# Substitutions in a nanobody against an Smr domain-containing protein

The surface of the Smr domain-containing protein covered by the nanobody took in one face of a helix, the neighbouring β-strand and nearby loops, presenting a mixture of aromatic, aliphatic and charged side chains. All structures and binding outcomes described here came from computation, and none was measured.

Target sequence: MKIKTLDLHMVRHAYVDDKVREFLNFADLPVRIITGRSKQMREIVLAIINEYEYEFHFESAHNFGALIISDIKR

Starting nanobody sequence: QVQLVESGGGLVQAGGSLRLSCAVSGRTENVVQYGWFRQAPGKEREFVAGINARSGSTYVADSAKGRFTISRDNAKNSVYLQMDSLKPEDTALYYCAAFVNVYSPGTGRPIIYEYWGQGTQVTVSS

The predicted pose of the binder on its target:
């Protein structure tokens, strides 16, 4: 199964908000967002995911730099 | 502010079981996820398991699937990691973490702060 991926590696923090929102607005969940090793990037992205009322989990055990985003299950 | 204190680590033989506990205190109403992470000497910290604070959905890293289970007891403000079928490669310092939605007055936007405990050692002998 292929899922759409947004790679934020090398994206300046000032542009992250718009890129993530555009990606989520047109995405069929689940999707992947790659934040890299930056705690600050991860913190920004997770705040947006929480605003959309989506869930997340870390995809990789290593460096936890990739997030899988899904709809909240009831 | 959230504080996390891990316990339950120790020495165990391969194939054995341990249950880690994470006592959570402070302002927990904005926690979005709790997780267990681990770090072996000379290696980077890695994700082990997570639990969504509102839905209760859980995820476990591939290396621990079928062997480890994360759970939460809201009445005790505690998060647990049940570890079964332990292997020497599971030897590490295990950390509890909380991901908390907070408002940043400096930027006027919410962010997710990461809070970490000090860790509990798990050692699995062959």
């Amino acid at each position: 199964m292929k899922i759409k991926t947004l790679d934020l590696h090398m994206v300046r923090h000032a542009y992250v908000d718009d890129k993530v929102r555009e990606f989520l607005n047109f995405a069929d969940l689940p999707v992947r967002i790659i934040t890299g090793r930056s705690k600050q990037m991860r913190e920004i992205v997770l705040a947006i995911i929480n605003e959309y009322e989506y869930e997340f989990h870390f995809e990789s055990a290593h460096n936890f730099g990739a997030l899988i985003i899904s709809d909240i299950k009831r | 502010q959230v504080q996390l204190v891990e316990s339950g680590g120790g020495l165990v033989q391969a194939g054995g079981s341990l249950r880690l506990s994470c006592a959570v205190s402070g302002r927990t109403e904005n926690v979005v996820q709790y997780g267990w992470f681990r770090q072996a000497p000379g290696k980077e910290r890695e994700f082990v398991a997570g639990i969504n604070a509102r839905s209760g959905s859980t995820y476990v890293a591939d290396s621990a699937k079928g062997r480890f289970t994360i759970s939460r007891d809201n009445a005790k403000n505690s998060v647990y990691l049940q570890m079964d079928s332990l292997k020497p490669e599971d030897t590490a310092l295990y950390y509890c973490a909380a991901f908390v939605n907070v408002y940043s007055p400096g930027t006027g936007r919410p962010i997710i702060y990461e809070y970490w405990g000090q860790g509990t050692q798990v050692t699995v002998s062959s």

Residues are numbered sequentially along each chain, without an antibody numbering scheme. Each variant was built on and compared with the reference, meaning the best design at that point. All substitutions were in the binder.

## 1. Gln33Leu + Ser55Gln

With Gln33Leu + Ser55Gln on the binder, predicted affinity decreased relative to the reference. In CDR1, Gln33 had rested against target Phe56 and hydrogen-bonded to its backbone, which a leucine side chain cannot do. In CDR2, Ser55 had hydrogen-bonded to target Glu55. The variant gave no reliable pose, and the two effects could not be separated.

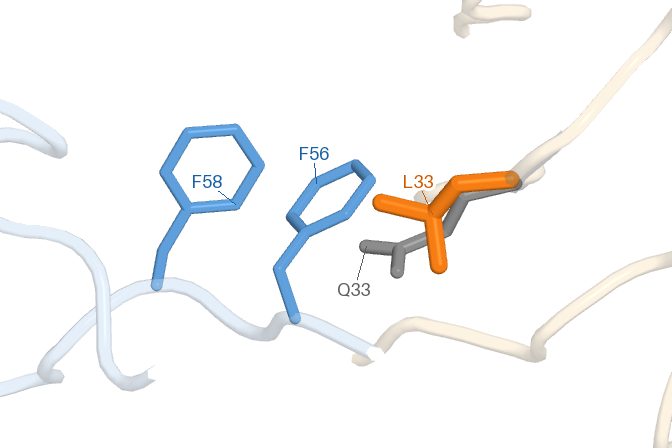
Gln33Leu near target Phe56 and Phe58, with the old side chain in gray, the new one in orange and target residues in blue. Only one of the repeated predictions is pictured each time, with dashes for its possible hydrogen bonds; a bond that most other predictions lack is treated as absent in the text.

## 2. Pro110Val

For this binder, Pro110Val was predicted to hinder binding. Pro110, in CDR3, had only grazed target Ala47, and the variant could not be placed with confidence. So marginal a contact explains little; the rigid proline may instead have helped to shape the loop.

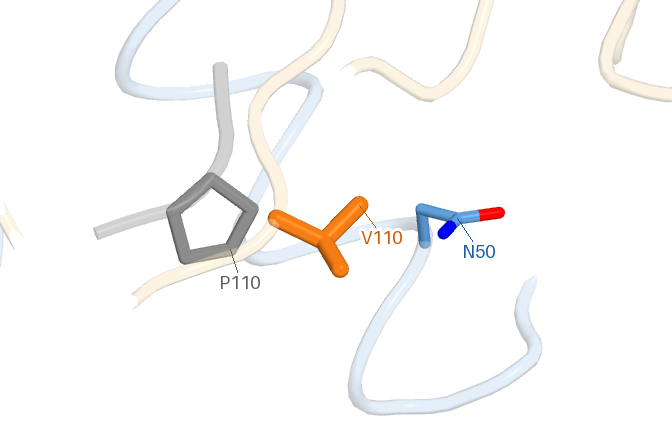
Pro110Val shown with target Asn50.

## 3. Gln33Ser

In silico, the Gln33Ser variant's affinity declined relative to the reference. No dependable pose emerged. Serine is polar but much shorter than glutamine, and probably could neither reach the backbone of target Phe56 nor cover that residue.

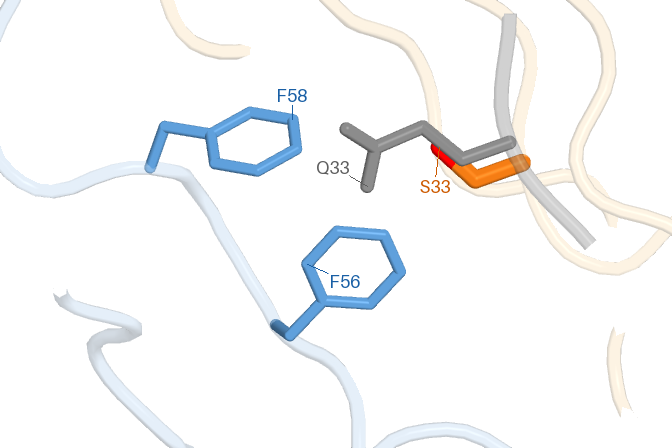
Gln33Ser shown with target Phe56 and Phe58.

## 4. Ser55Tyr

With Ser55Tyr on the binder, predicted affinity fell sharply relative to the reference. The modelled binding mode became uncertain. Tyrosine retains a hydroxyl but carries it at the far end of a bulky ring, a likely mismatch for the short-range hydrogen bond that Ser55 had made to target Glu55.

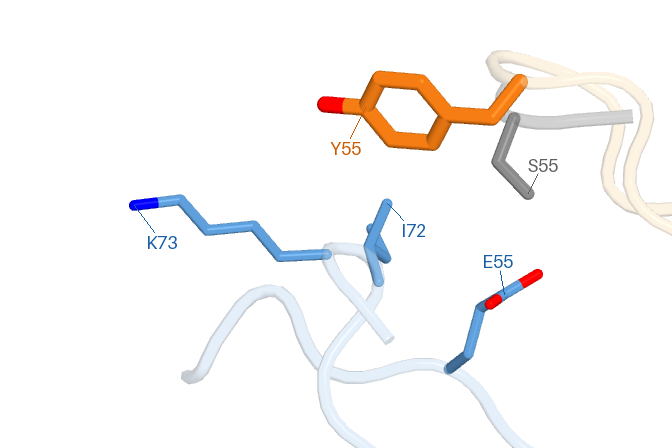
Ser55Tyr shown with target Glu55, Ile72 and Lys73.

## 5. Ile112Tyr

For this binder, Ile112Tyr was expected to weaken binding. Ile112, in CDR3, had lain against Leu46 and Ala47 of the target helix, with a main-chain hydrogen bond to Glu43. The variant had no well-defined pose, possibly because an aromatic ring was too large for so close an approach.

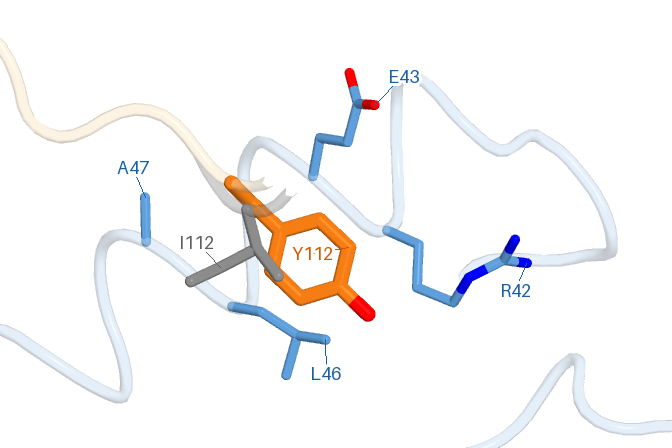
Ile112Tyr shown with target Arg42, Glu43, Leu46 and Ala47.

## 6. Asn52Ser + Ile112Val

In silico, the Asn52Ser + Ile112Val variant's affinity improved over the reference. In CDR2, Asn52 had merely leaned on target Glu55, whereas serine hydrogen-bonded to it. The smaller Val112 preserved both the main-chain bond to target Glu43 and the packing on Leu46 and Ala47, and binder Phe99 gained contact with target Phe56. Either substitution could have supplied the benefit, and both were carried forward in the new reference.

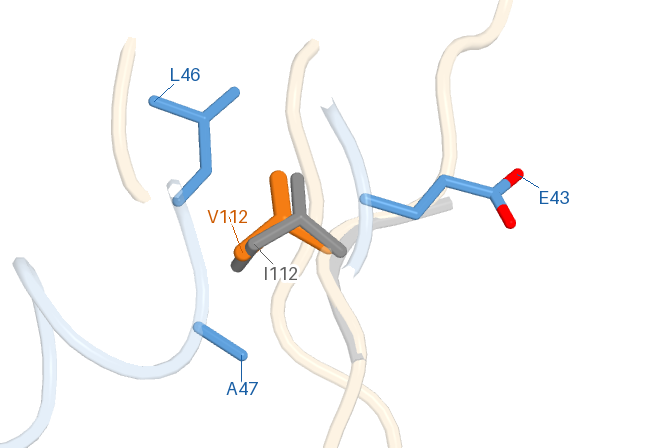
Ile112Val shown with target Glu43, Leu46 and Ala47.

## 7. Tyr59Val + Val112Thr

With Tyr59Val + Val112Thr on the binder, predicted affinity dropped below that of the reference. In CDR2, valine kept Tyr59's contact with target His57 but lost its hydrogen bond to Glu55. Thr112, similar to valine in shape but polar, still touched target Leu46 and bonded to Asn50, while giving up Ala47 and the main-chain bond to Glu43. Either set of losses may have outweighed the new contacts.

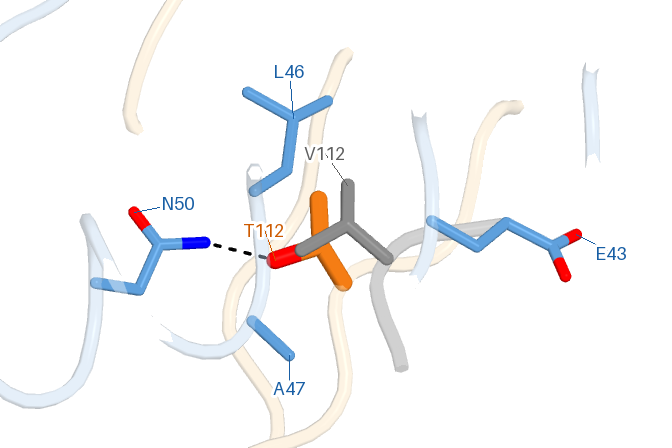
Val112Thr shown with target Glu43, Leu46, Ala47 and Asn50.

## 8. Gln33Lys

For this binder, Gln33Lys was predicted to hinder binding severely. No credible pose was obtained. Lysine has ample reach, but replaces a neutral amide with a charge and cannot accept a hydrogen bond. Together with the earlier variants, this suggested that the backbone of target Phe56 called for both the length and the chemistry of glutamine.

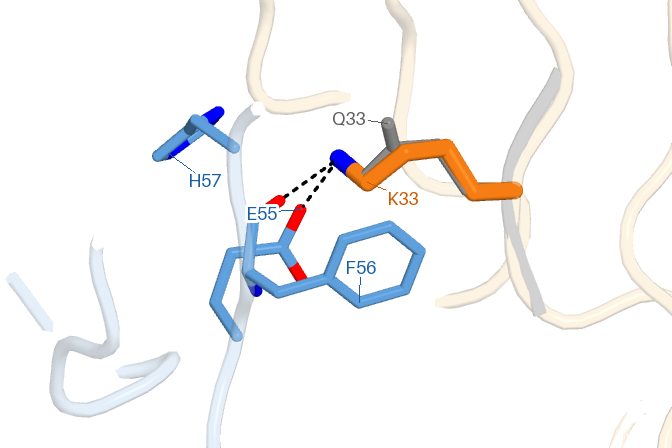
Gln33Lys shown with target Glu55, Phe56 and His57.

## 9. Ser57Arg

In silico, the Ser57Arg variant's affinity rose above that of the reference. Ser57, in CDR2, had been only loosely in touch with target Glu55 and Lys73. Arginine brushed Glu55, Ser70, Asp71 and Arg74, while binder Asp62 gained packing and a main-chain hydrogen bond with target Ser60. A long cation may have suited the nearby carboxylates, although such faint contacts left the cause uncertain. This variant became the reference.

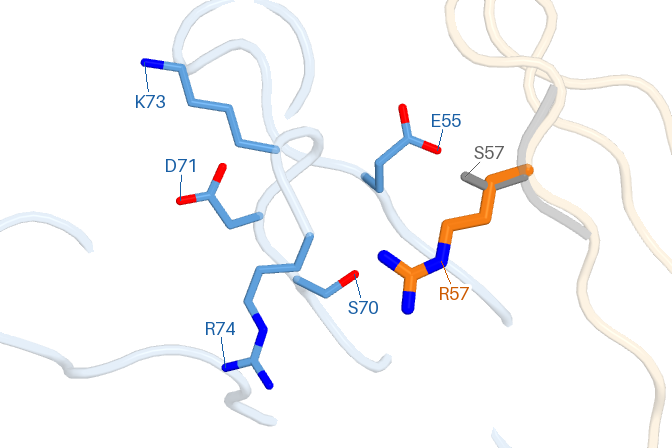
Ser57Arg shown with target Glu55, Ser70, Asp71, Lys73 and Arg74.

## 10. Ser104Asp

With Ser104Asp on the binder, predicted affinity decreased relative to the reference. Neither side chain at this CDR3 position made lasting contact with the target. Elsewhere, the binder gained contacts with target Phe56 and Ala61 and lost others with Ser60 and Phe64. The effect was presumably indirect, and the contacts did not account for it.

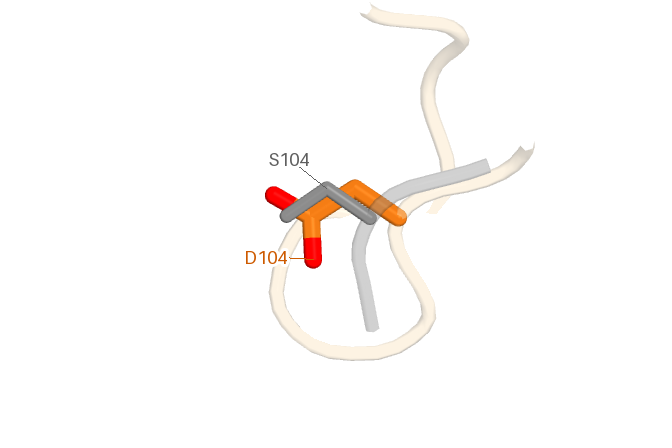
Ser104Asp, with no target residue near enough to be drawn.

## 11. Gln33Tyr + Tyr59Lys

For this binder, Gln33Tyr + Tyr59Lys was expected to impair binding greatly. Tyr33 spread over target Phe56, His57 and Phe58 and hydrogen-bonded to His57, but the bond to the Phe56 backbone disappeared. Lys59 still touched target His57, without tyrosine's bond to Glu55. Broader aromatic packing apparently did not compensate, though neither substitution could be blamed alone.

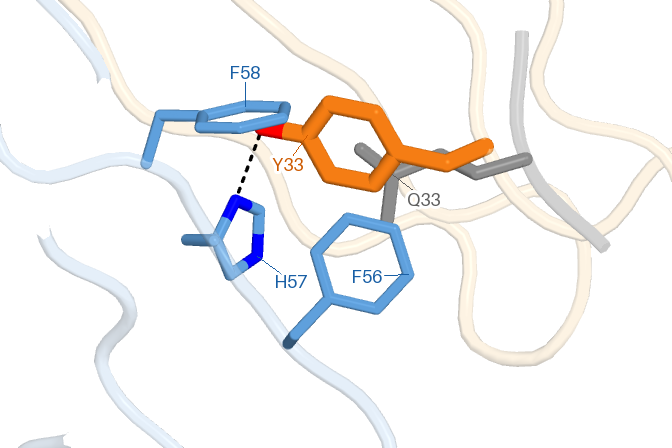
Gln33Tyr shown with target Phe56, His57 and Phe58.

## 12. Tyr59Arg

In silico, the Tyr59Arg variant's affinity declined steeply relative to the reference. Arginine remained against target His57 but did not take over the hydrogen bond to Glu55, which formed a salt bridge with binder Arg57 instead. Contacts from the binder's framework to target Ser60 and Phe64 were also lost. A flexible cation seemed a poor replacement for the rigid phenol ring.

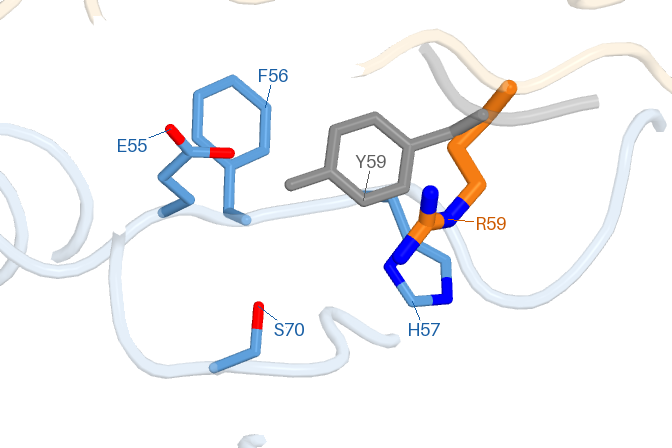
Tyr59Arg shown with target Glu55, Phe56, His57 and Ser70.

## 13. Val32His

With Val32His on the binder, predicted affinity fell far below that of the reference. Val32, in CDR1, had only skimmed target Asn50 and Phe56, and histidine pressed more fully on both. However, binder Ile111 lost its contact with target Glu43, and Val112 lost its main-chain bond to the same residue. The larger ring may have displaced CDR3 from the helix.

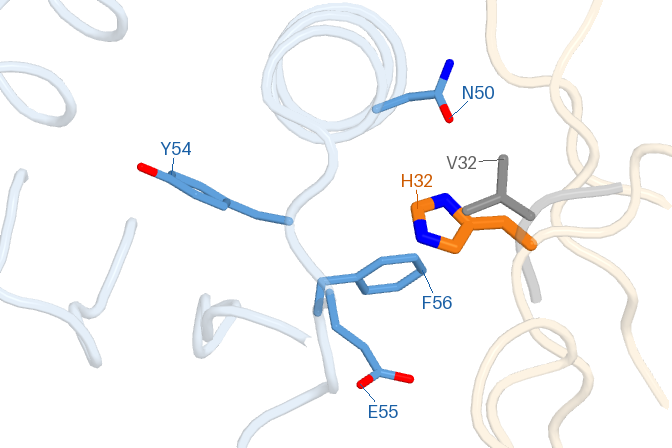
Val32His shown with target Asn50, Tyr54, Glu55 and Phe56.

## 14. Arg109Tyr

For this binder, Arg109Tyr was predicted to reduce binding. Arg109, in CDR3, had formed a salt bridge with target Asp17, whereas the neutral tyrosine found no stable partner. Loss of that charge pair was the simplest explanation, although framework contacts also shifted toward target Ala61 and away from Ser60 and Phe64.

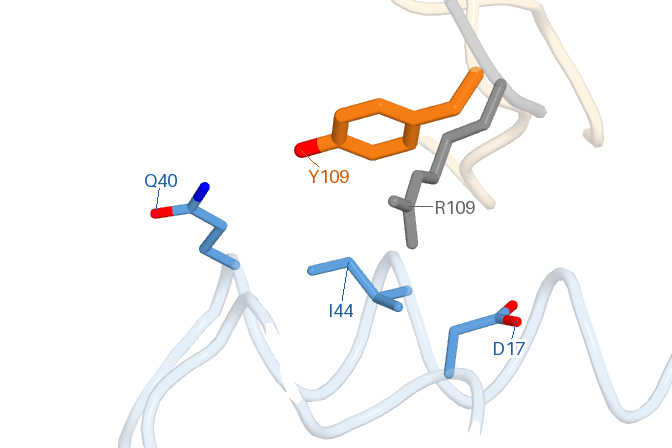
Arg109Tyr shown with target Asp17, Gln40 and Ile44.

## 15. Tyr59Val

In silico, the Tyr59Val variant's affinity declined markedly relative to the reference. Now made alone, the substitution again kept contact with target His57 and removed the hydrogen bond to Glu55. Binder Asp62 and Ile111 also lost their target contacts. As with arginine, simply touching His57 appeared insufficient without tyrosine's ring and hydroxyl.

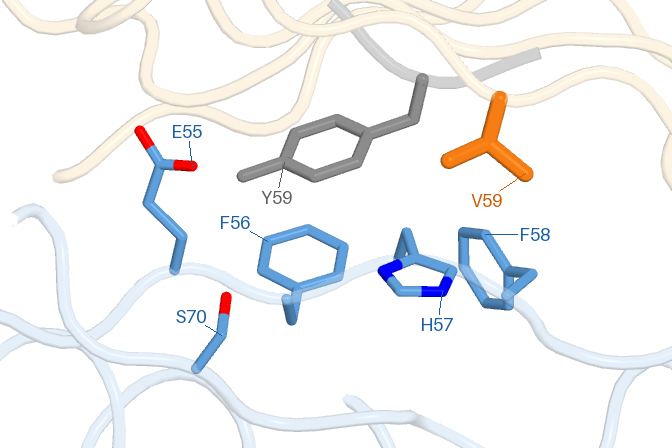
Tyr59Val shown with target Glu55, Phe56, His57, Phe58 and Ser70.

## 16. Val112Leu

With Val112Leu on the binder, predicted affinity was much lower than that of the reference. Leucine kept target Leu46 and extended to Asn50 and Phe56, but lost Ala47 and the main-chain bond to Glu43. Threonine had shifted similarly, suggesting that a side chain both nonpolar and β-branched was needed to hold this part of CDR3 in register with the helix.

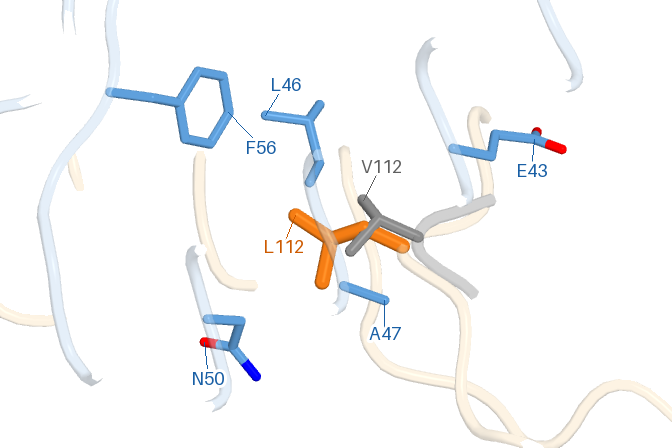
Val112Leu shown with target Glu43, Leu46, Ala47, Asn50 and Phe56.

## 17. Tyr113Thr

For this binder, Tyr113Thr was predicted to help binding. Tyr113, in CDR3, had made only glancing contact with target Lys39 and Glu43. Threonine settled against Glu43 and hydrogen-bonded to it, probably because its hydroxyl sits close to the main chain. Binder Glu46 and Phe47 engaged target Ala61, while Asp62 released target Ser60 and Arg45 released target Phe64. The variant was adopted as the reference.

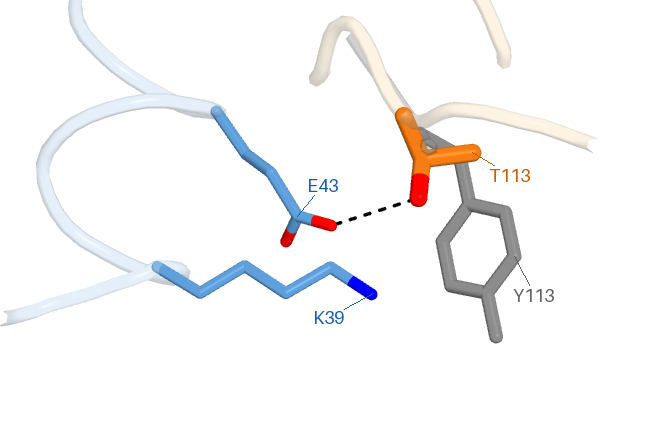
Tyr113Thr shown with target Lys39 and Glu43.

## 18. Arg54Lys

In silico, the Arg54Lys variant's affinity was roughly on par with the reference. Arg54, in CDR2, had lain on target Glu53, bonded to the backbones of Glu53 and Tyr54, and formed a salt bridge with Glu55. Lysine exchanged all of these for a hydrogen bond to target Asn50. The arginine network may therefore have contributed less than its extent implied. Arg54 was retained.

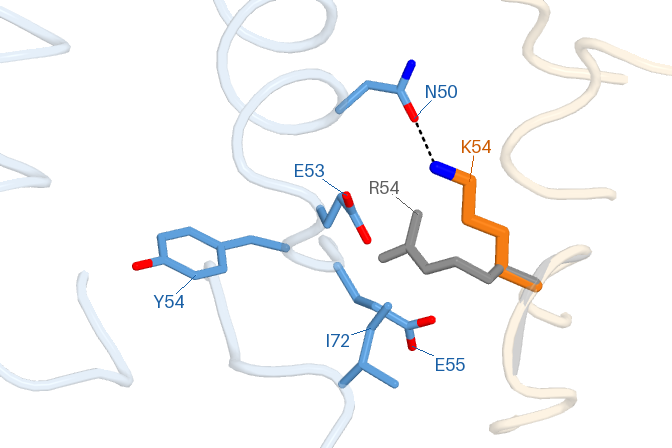
Arg54Lys shown with target Asn50, Glu53, Tyr54, Glu55 and Ile72.

## 19. Tyr59Ile + Glu114Tyr

With Tyr59Ile + Glu114Tyr on the binder, predicted affinity decreased greatly relative to the reference. In this reference Tyr59 only packed on target His57, as did isoleucine. In CDR3, Tyr114 traded salt bridges with target Lys39 and Arg42 for packing on the former and a hydrogen bond to the latter, while removing an acidic group from beside Glu43. Binder Arg54 also lost its salt bridge to target Glu55. The lost charge pairs or the missing ring at position 59 could each have been responsible.

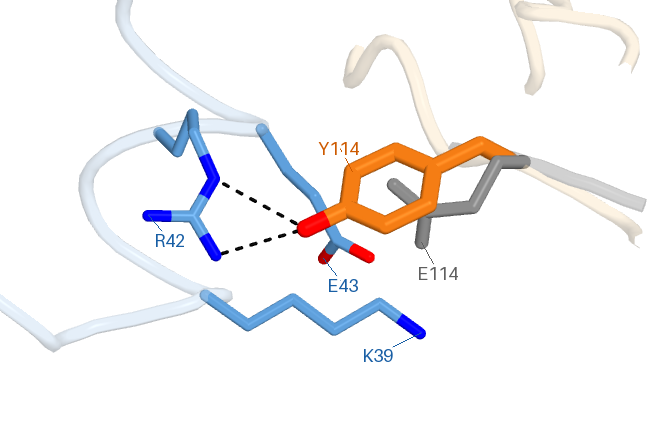
Glu114Tyr shown with target Lys39, Arg42 and Glu43.

## Best design

The best design was variant 17, carrying Asn52Ser + Ser57Arg + Ile112Val + Tyr113Thr. It was predicted to bind far better than the starting nanobody, with a confidently modelled interface.

Final nanobody sequence: QVQLVESGGGLVQAGGSLRLSCAVSGRTENVVQYGWFRQAPGKEREFVAGISARSGRTYVADSAKGRFTISRDNAKNSVYLQMDSLKPEDTALYYCAAFVNVYSPGTGRPIVTEYWGQGTQVTVSS

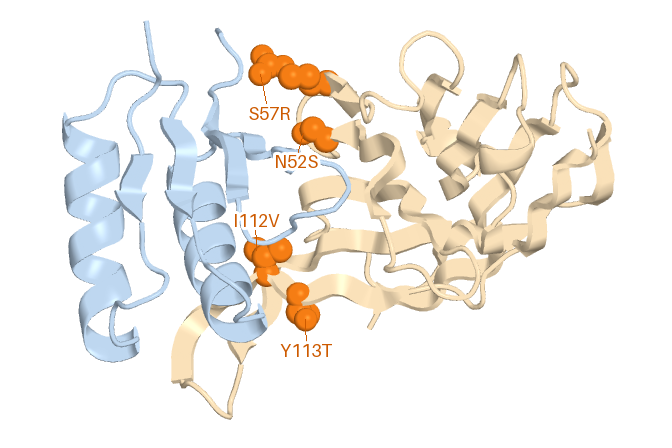
The whole final complex, with the target in pale blue, the binder in pale orange and side chains that differ from the start as orange spheres.

## What the predictions favored at this surface

Along the target strand, the predictions favored glutamine at binder position 33, bonded to the Phe56 backbone, with a compact valine at 32. Binder Phe37, Phe47 and Phe99, none of which was varied, covered target Phe58 and between them reached Phe56, Ala61 and Phe64. Small hydroxyl side chains at binder positions 52 and 55 suited target Glu55, although Ser52 was never tested alone. Arginine was preferred at 57, where it ultimately bonded to target Ser70 and the Asp71 backbone. Tyrosine was preferred at 59, against target His57, even though its bond to Glu55 did not persist. Position 54 accepted either arginine or lysine.

Along the target helix, the predictions favored valine or isoleucine at binder position 112, resting on Leu46 and Ala47 with the main-chain bond to Glu43 intact, and threonine at 113 to engage that same glutamate. The preferred designs also kept Pro110 and complementary charges, with binder Arg109 facing target Asp17 and binder Glu114 facing target Lys39 and Arg42.

The predictions argued against replacing binder Gln33 or Tyr59, adding bulk at 32, 55 or 112, placing aspartate at 104, or neutralizing those charge pairs. Extra packing was repeatedly a poor trade when it came at the cost of a hydrogen bond to the target's backbone.